Researcher: The target is HPr, a phosphotransferase system protein from Alphaproteobacteria: MSRGDAGQCDAAQSDAAESGAARSDAARSDAARSDAAAVLRRDLRIVNRKGLHARASARFVETVERFEAVATVSKDGMRVDGRSIMGLLMLAASHGSVIEVETRGPEAPALLKALAELVGDMFGEGG

The starting nanobody, numbered sequentially along its chain: QVQLVETGGGLVQAGGSLRLSCATSGFTVRDYINGWYRQAPGKERELVASIDDDGIIDYADSVKGRFTISRDNAKNTISLEMNSLKPDDTAVYYCNIQSSRSPDLNNWGQGTQVTVSS

Computed backbone of the complex, before any changes:
Amino acid sequence: MSRGDAGQCDAAQSDAAESGAARSDAARSDAARSDAAAVLRRDLRIVNRKGLHARASARFVETVERFEAVATVSKDGMRVDGRSIMGLLMLAASHGSVIEVETRGPEAPALLKALAELVGDMFGEGG
Amino acid sequence: QVQLVETGGGLVQAGGSLRLSCATSGFTVRDYINGWYRQAPGKERELVASIDDDGIIDYADSVKGRFTISRDNAKNTISLEMNSLKPDDTAVYYCNIQSSRSPDLNNWGQGTQVTVSS
Repeated sequence: MSRGDAGQCDAAQSDAAESGAARSDAARSDAARSDAAAVLRRDLRIVNRKGLHARASARFVETVERFEAVATVSKDGMRVDGRSIMGLLMLAASHGSVIEVETRGPEAPALLKALAELVGDMFGEGG
Repeated sequence: QVQLVETGGGLVQAGGSLRLSCATSGFTVRDYINGWYRQAPGKERELVASIDDDGIIDYADSVKGRFTISRDNAKNTISLEMNSLKPDDTAVYYCNIQSSRSPDLNNWGQGTQVTVSS
């Protein structure tokens, strides 16, 4: 599991995370990369007319940022970071599409439920 | 004011069973996301099972089919039935309450030790 991010070699001794706040994010990311990481998964159907477009993606990212957890979103074999508006846009998840959302971290259950509610509420778009 | 107290931990042989219980006060368990987490020495705390306020249950892949989370709303308790225990299940187990509407609401118990001998 070596990889470079100025020492991004993981199993080959990953670089130290940032200070205390980074511990919450970096530690969860490292755990998610290791075997036995506890990840919650749920398929969410896109129900708003415009799908996962720019405003919906921004709402998704804003929701993820409220919790002590991280999300990864997948569609058709493409996996993207739930904090990346550009990544979410690249999924091209239109109305009726199904995305798989994975959450991990201390508030993974709360985040997963919040995202399921956001998606089910049409990202607040009324249709 | 909010208290979560885990009981039921102990030493058990591999293949054995334990039932953990979490008594709660200050919260109505039905209204929240209830979870069990575990932490082995030197490892991060990991989710084991959760049950949300709509009754939707999620399990970590490593415990599916062996562990069962349940909630007794009348007693305001959360339980974890653990069967077919393995040495890898050895950890401190924590009860937890969260909310999808209040991200800052994240309350933990003190933990109970589960040790599975080979």

Modeller: All structures and binding outcomes here are computed predictions, not measurements.

Researcher: L105 in the binder's CDR3 only grazes target E107. What does L105I do?

Modeller: It is expected to enhance affinity, and this candidate becomes the template. Isoleucine grazes E107 too, so the contacts don't explain the gain.

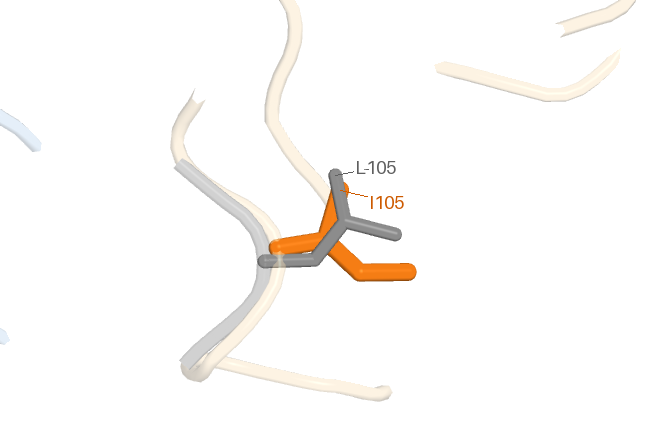
L105I, with the old side chain gray and the new orange; target residues, blue elsewhere, are too distant to draw. In every panel, a dashed line is a polar contact in that particular model; a bond that most other predictions lack is treated as absent in the text.

Researcher: And I33F/Q98K? I33 in CDR1 rests against target P109, A110 and K113. Q98 in CDR3 hydrogen-bonds to the target backbone at P106 and A110 and touches E107.

Modeller: The pair is expected to reduce affinity sharply, with no reliable pose. Phenylalanine may crowd the helix, and lysine cannot reproduce an amide's hydrogen bonding; either could be responsible.

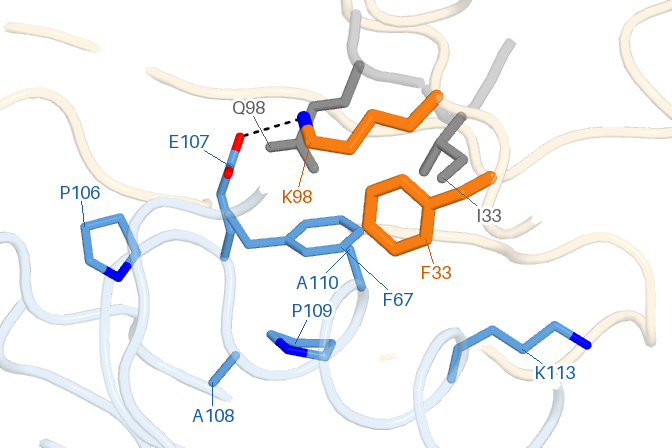
I33F/Q98K with target P106, E107, P109, A110 and K113.

Researcher: What about D54E/S99R/S100T? D54 in CDR2 forms a salt bridge with target K113. In CDR3, S99 brushes target F67 and A110, while S100 lies against A110, K113 and A114.

Modeller: A large drop in affinity is expected, and the binder finds no convincing placement. Larger side chains may fit poorly along this helix, but their effects can't be separated.

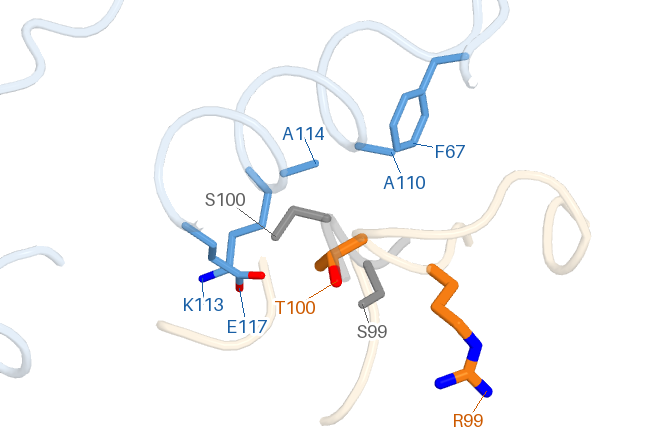
S99R/S100T near target F67, A110, K113, A114 and E117.

Researcher: Take S99F alone, at that same light contact with target F67 and A110.

Modeller: Expected affinity is about unchanged, so the template stays. Phenylalanine also makes only slight contact. The pose shifts, adding a salt bridge from binder R101 to target E117 and a hydrogen bond from binder N106 to target E107, without a net benefit.

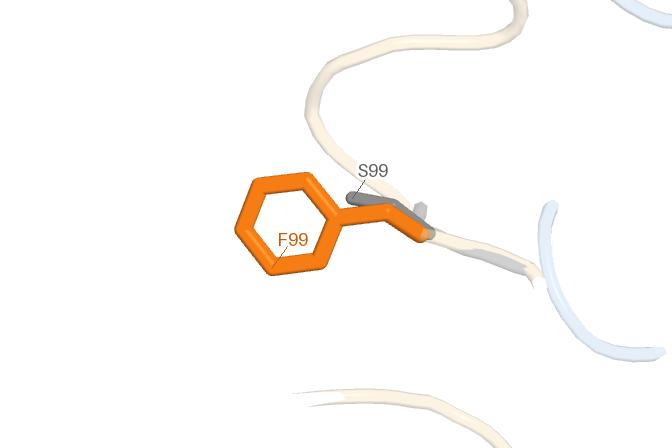
S99F, with no target residue close enough to draw.

Researcher: How does D58L/R101D/P103G fare? D58 in CDR2 touches target L40 and pairs with R42. In CDR3, R101 skims target R66, and P103 sits against R66 and F67.

Modeller: It is expected to reduce affinity greatly, and no dependable pose emerges. Plausible causes include losing the R42 charge partner, bringing an acid near target E117, and loosening the loop with glycine.

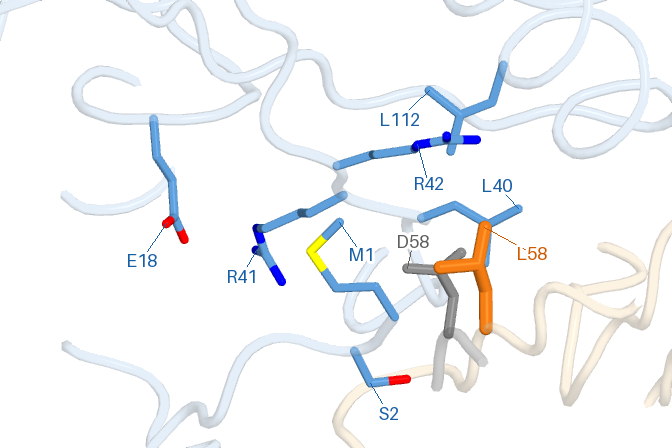
D58L with target L40, R41 and R42 among its neighbours.

Researcher: Consider D52Q/Y59R/R101E. In CDR2, D52 makes a salt bridge with target K113 and Y59 grazes L40; binder R101 still skims R66.

Modeller: Expected affinity falls steeply. In a shifted pose, Q52 touches K113 without pairing charges, and binder D54 loses its bridge there too. R59 has no stable contact, and E101 approaches target E117. Lost attraction and added repulsion probably both contribute.

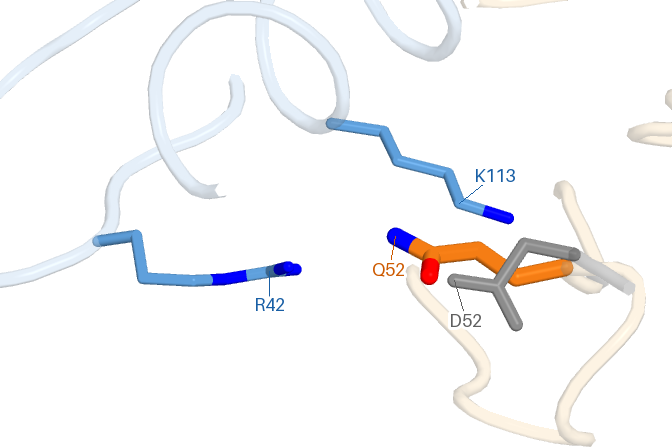
D52Q near target R42 and K113.

Researcher: What of R101K/S102N in CDR3? R101 has that marginal contact with target R66, and S102 has no lasting partner.

Modeller: This is expected to enhance affinity and becomes the template. The pose shifts, with K101 making a backbone hydrogen bond to R66 and a salt bridge to target E117, while N102 stays unengaged. Lysine may suit that acidic neighbour, though neither mutation is tested alone.

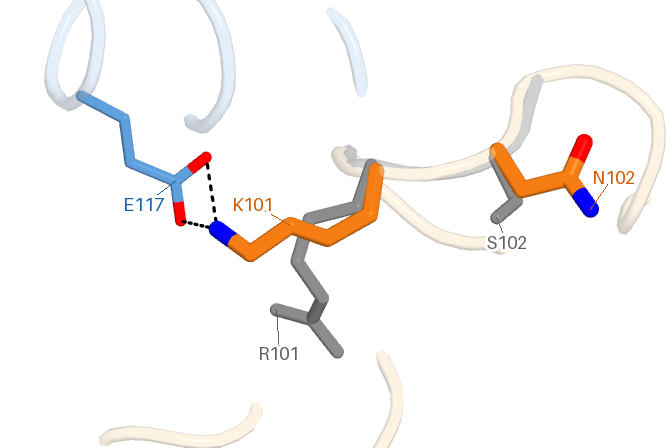
R101K/S102N with target E117.

Researcher: Then N34G/D53P/S99F? N34 in CDR1 has no consistent contact, D53 in CDR2 bridges to target K113, and S99 brushes F67 and A110.

Modeller: Together they are expected to enhance affinity, and all are carried forward. G34 has no steady partner, F99 remains peripheral, and P53 only grazes K113, giving up the bridge. As the pose shifts, binder L47 gains contact with target A38, and binder N106 hydrogen-bonds to E107. Altered loop shape may help, but no single mutation can take the credit.

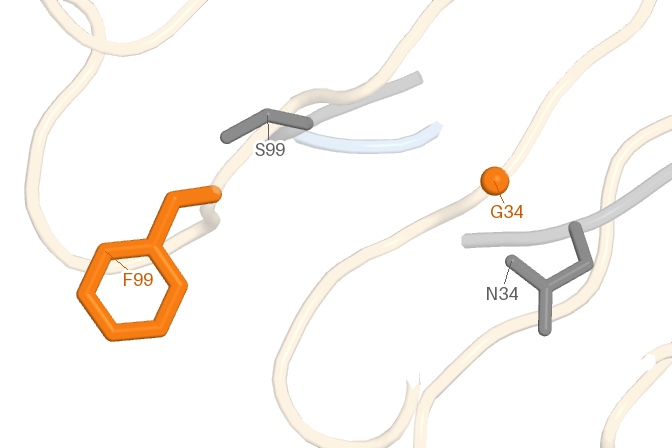
N34G/S99F, with no target residue near enough to draw.

Researcher: What happens with D58L/F99S/K101D? Binder D58 contacts target L40 and R42, F99 brushes F67 and A110, and K101 engages R66 and E117.

Modeller: They are expected to reduce affinity substantially. L58 keeps L40 but loses the R42 bridge, S99 stays peripheral, and D101 keeps the backbone bond while facing like-charged E117. The shifted pose pairs binder D61 with target R41 and brings S100 against A110, but loses the recently gained L47 and N106 contacts. Poorer charge matching is a likely cause.

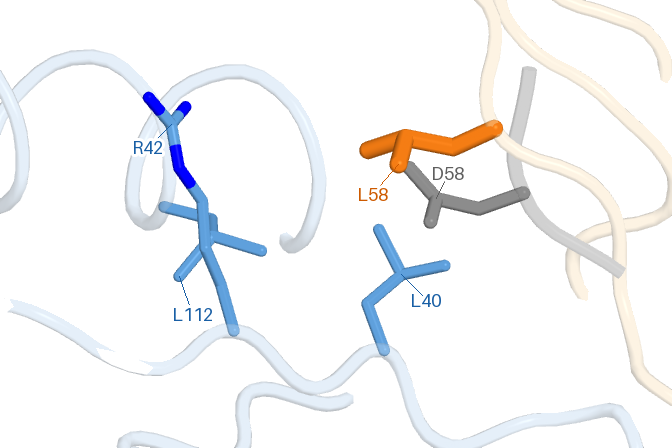
D58L with target L40, R42 and L112.

Researcher: And D52N/I56F/N106T? Binder D52 pairs with target K113, I56 in CDR2 skims R42, and N106 in CDR3 hydrogen-bonds to E107.

Modeller: Expect a large loss of affinity. The binder adopts a different pose, with N52 and F56 against target M86 and T106 lacking a steady partner. Removing polar anchors may release it from the original site.

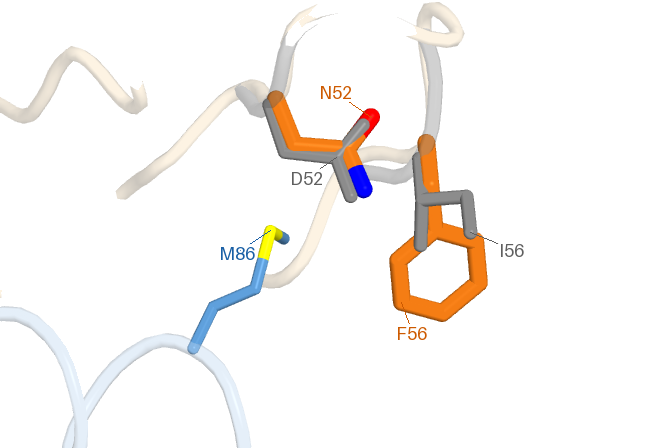
D52N/I56F with target M86.

Researcher: How about I56M/S100D/K101Y? Binder I56 skims target R42. S100 lies against K113 and A114 and now hydrogen-bonds to E117, while K101 engages both E117 and R66.

Modeller: This candidate is expected to reduce affinity severely and has no trustworthy pose. It removes a positive charge and adds a negative one beside E117, which could be the reason.

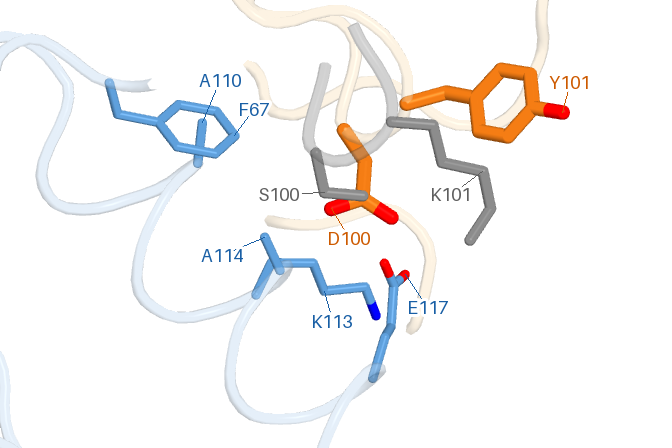
S100D/K101Y laid onto the template's pose, near target K113, A114 and E117.

Researcher: What does P53A/Q98N give? Binder P53 grazes target K113, and Q98 bonds to the backbone of target P106 and A110.

Modeller: Much lower affinity is expected, with no settled placement. Asparagine keeps the amide but may be too short to reach those backbone groups. Losing proline's rigidity could also matter.

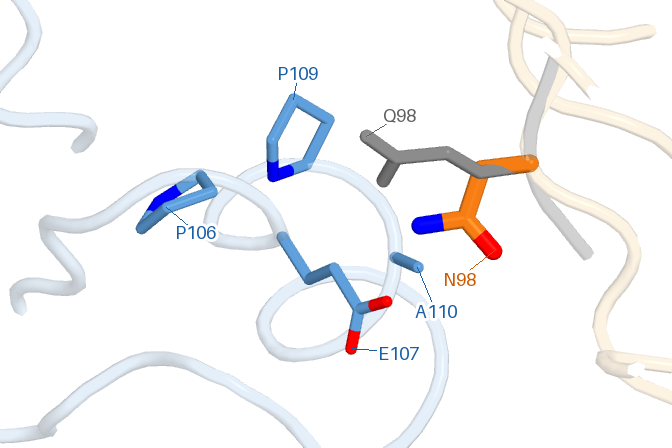
Q98N laid onto the template's pose, with target P106, E107, P109 and A110.

Researcher: Suppose we make D52E/F99M/N106D. Binder D52 bridges to target K113, F99 brushes F67 and A110, and N106 bonds to E107.

Modeller: That is expected to reduce affinity markedly, leaving the pose unresolved. D106 would put an acid beside E107, and E52, though still negative, may be too long for the original geometry.

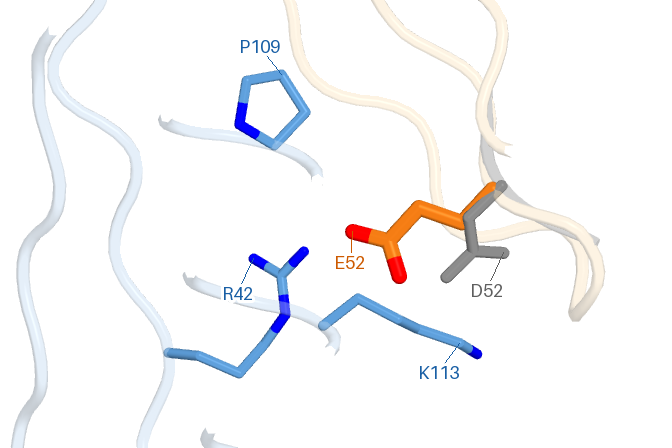
D52E laid onto the template's pose, near target R42, P109 and K113.

Researcher: And I56L alone, where the binder's isoleucine skims target R42?

Modeller: It is expected to leave affinity essentially level, so the template stands. Leucine skims R42 likewise, and a shift in pose pairs binder framework E44 with target R33. This marginal position seems to tolerate a similar hydrophobic side chain.

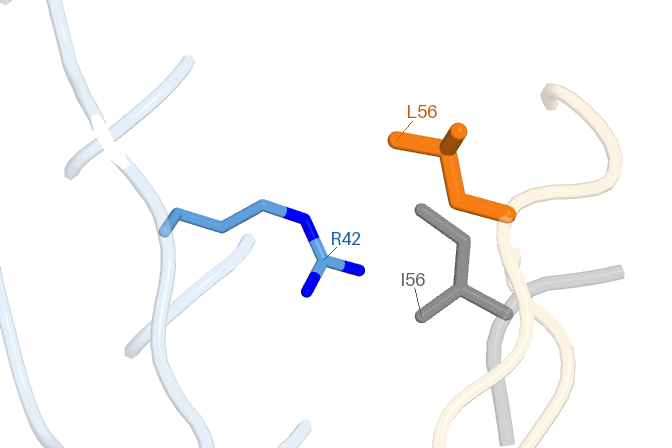
I56L beside target R42.

Researcher: What about I56Q/F99L/S100Q? Binder I56 lightly touches target R42, F99 lightly touches F67 and A110, and S100 contacts K113, A114 and E117.

Modeller: Expected affinity drops heavily, and no credible pose appears. Glutamine may be too big for serine's place against the helix, although the other mutations cloud that inference.

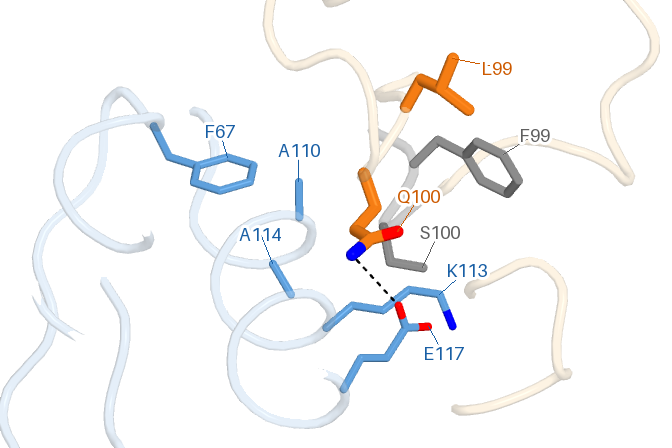
F99L/S100Q near target F67, A110, K113, A114 and E117.

Researcher: How does P53K/S100P/N106D do? Binder P53 grazes target K113, S100 hydrogen-bonds to E117, and N106 to E107.

Modeller: It is expected to reduce affinity strongly, with the placement uncertain. K53 and D106 would each approach a like charge, and proline removes serine's hydroxyl while constraining CDR3. Any of these might contribute.

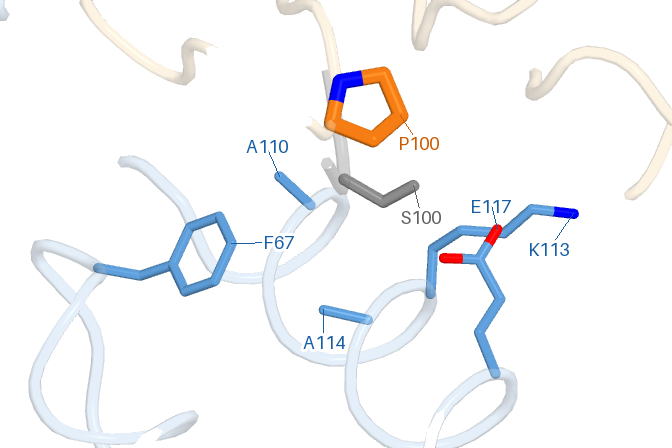
S100P laid onto the template's pose, near target K113, A114 and E117.

Researcher: Which design is best overall?

Modeller: The template carrying N34G/D53P/S99F/R101K/S102N/L105I. It is expected to enhance affinity greatly over the start, with moderate confidence in its interface: QVQLVETGGGLVQAGGSLRLSCATSGFTVRDYIGGWYRQAPGKERELVASIDPDGIIDYADSVKGRFTISRDNAKNTISLEMNSLKPDDTAVYYCNIQFSKNPDINNWGQGTQVTVSS

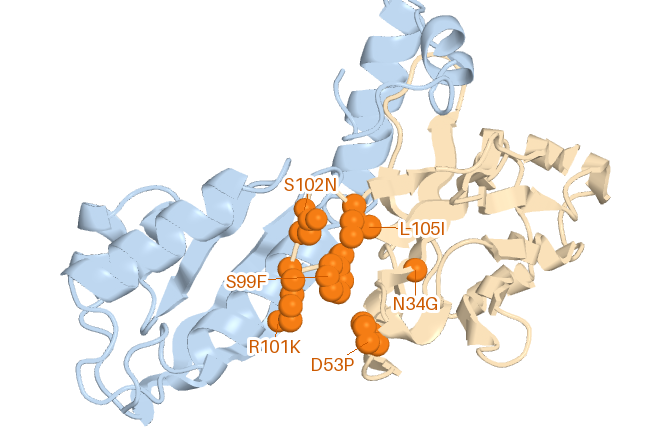
The final complex, with the target pale blue, the binder pale orange and the changed side chains as orange spheres.

Researcher: What does this target want from a binder?

Modeller: The predictions favor matched charges around a closely fitted helix. Binder D52 and D54 pair with target K113, D58 with R42, and K101 with E117. Polar side chains supply hydrogen bonds: Q98 and Y37 to the target backbone, small S100 to E117, and N106 to E107. Nonpolar packing comes from binder I33 against target P109 and A110, L47 against A38, L40 and P109, and P103 against R66 and F67.

Peripheral binder positions 56 and 99 tolerate some change, and the bridge from position 53 appears dispensable. The predictions disfavor acids facing target E107 or E117, neutralizing binder D52 or D58, and replacing Q98 or S100. Those cautions come from combined mutations, so each remains an inference.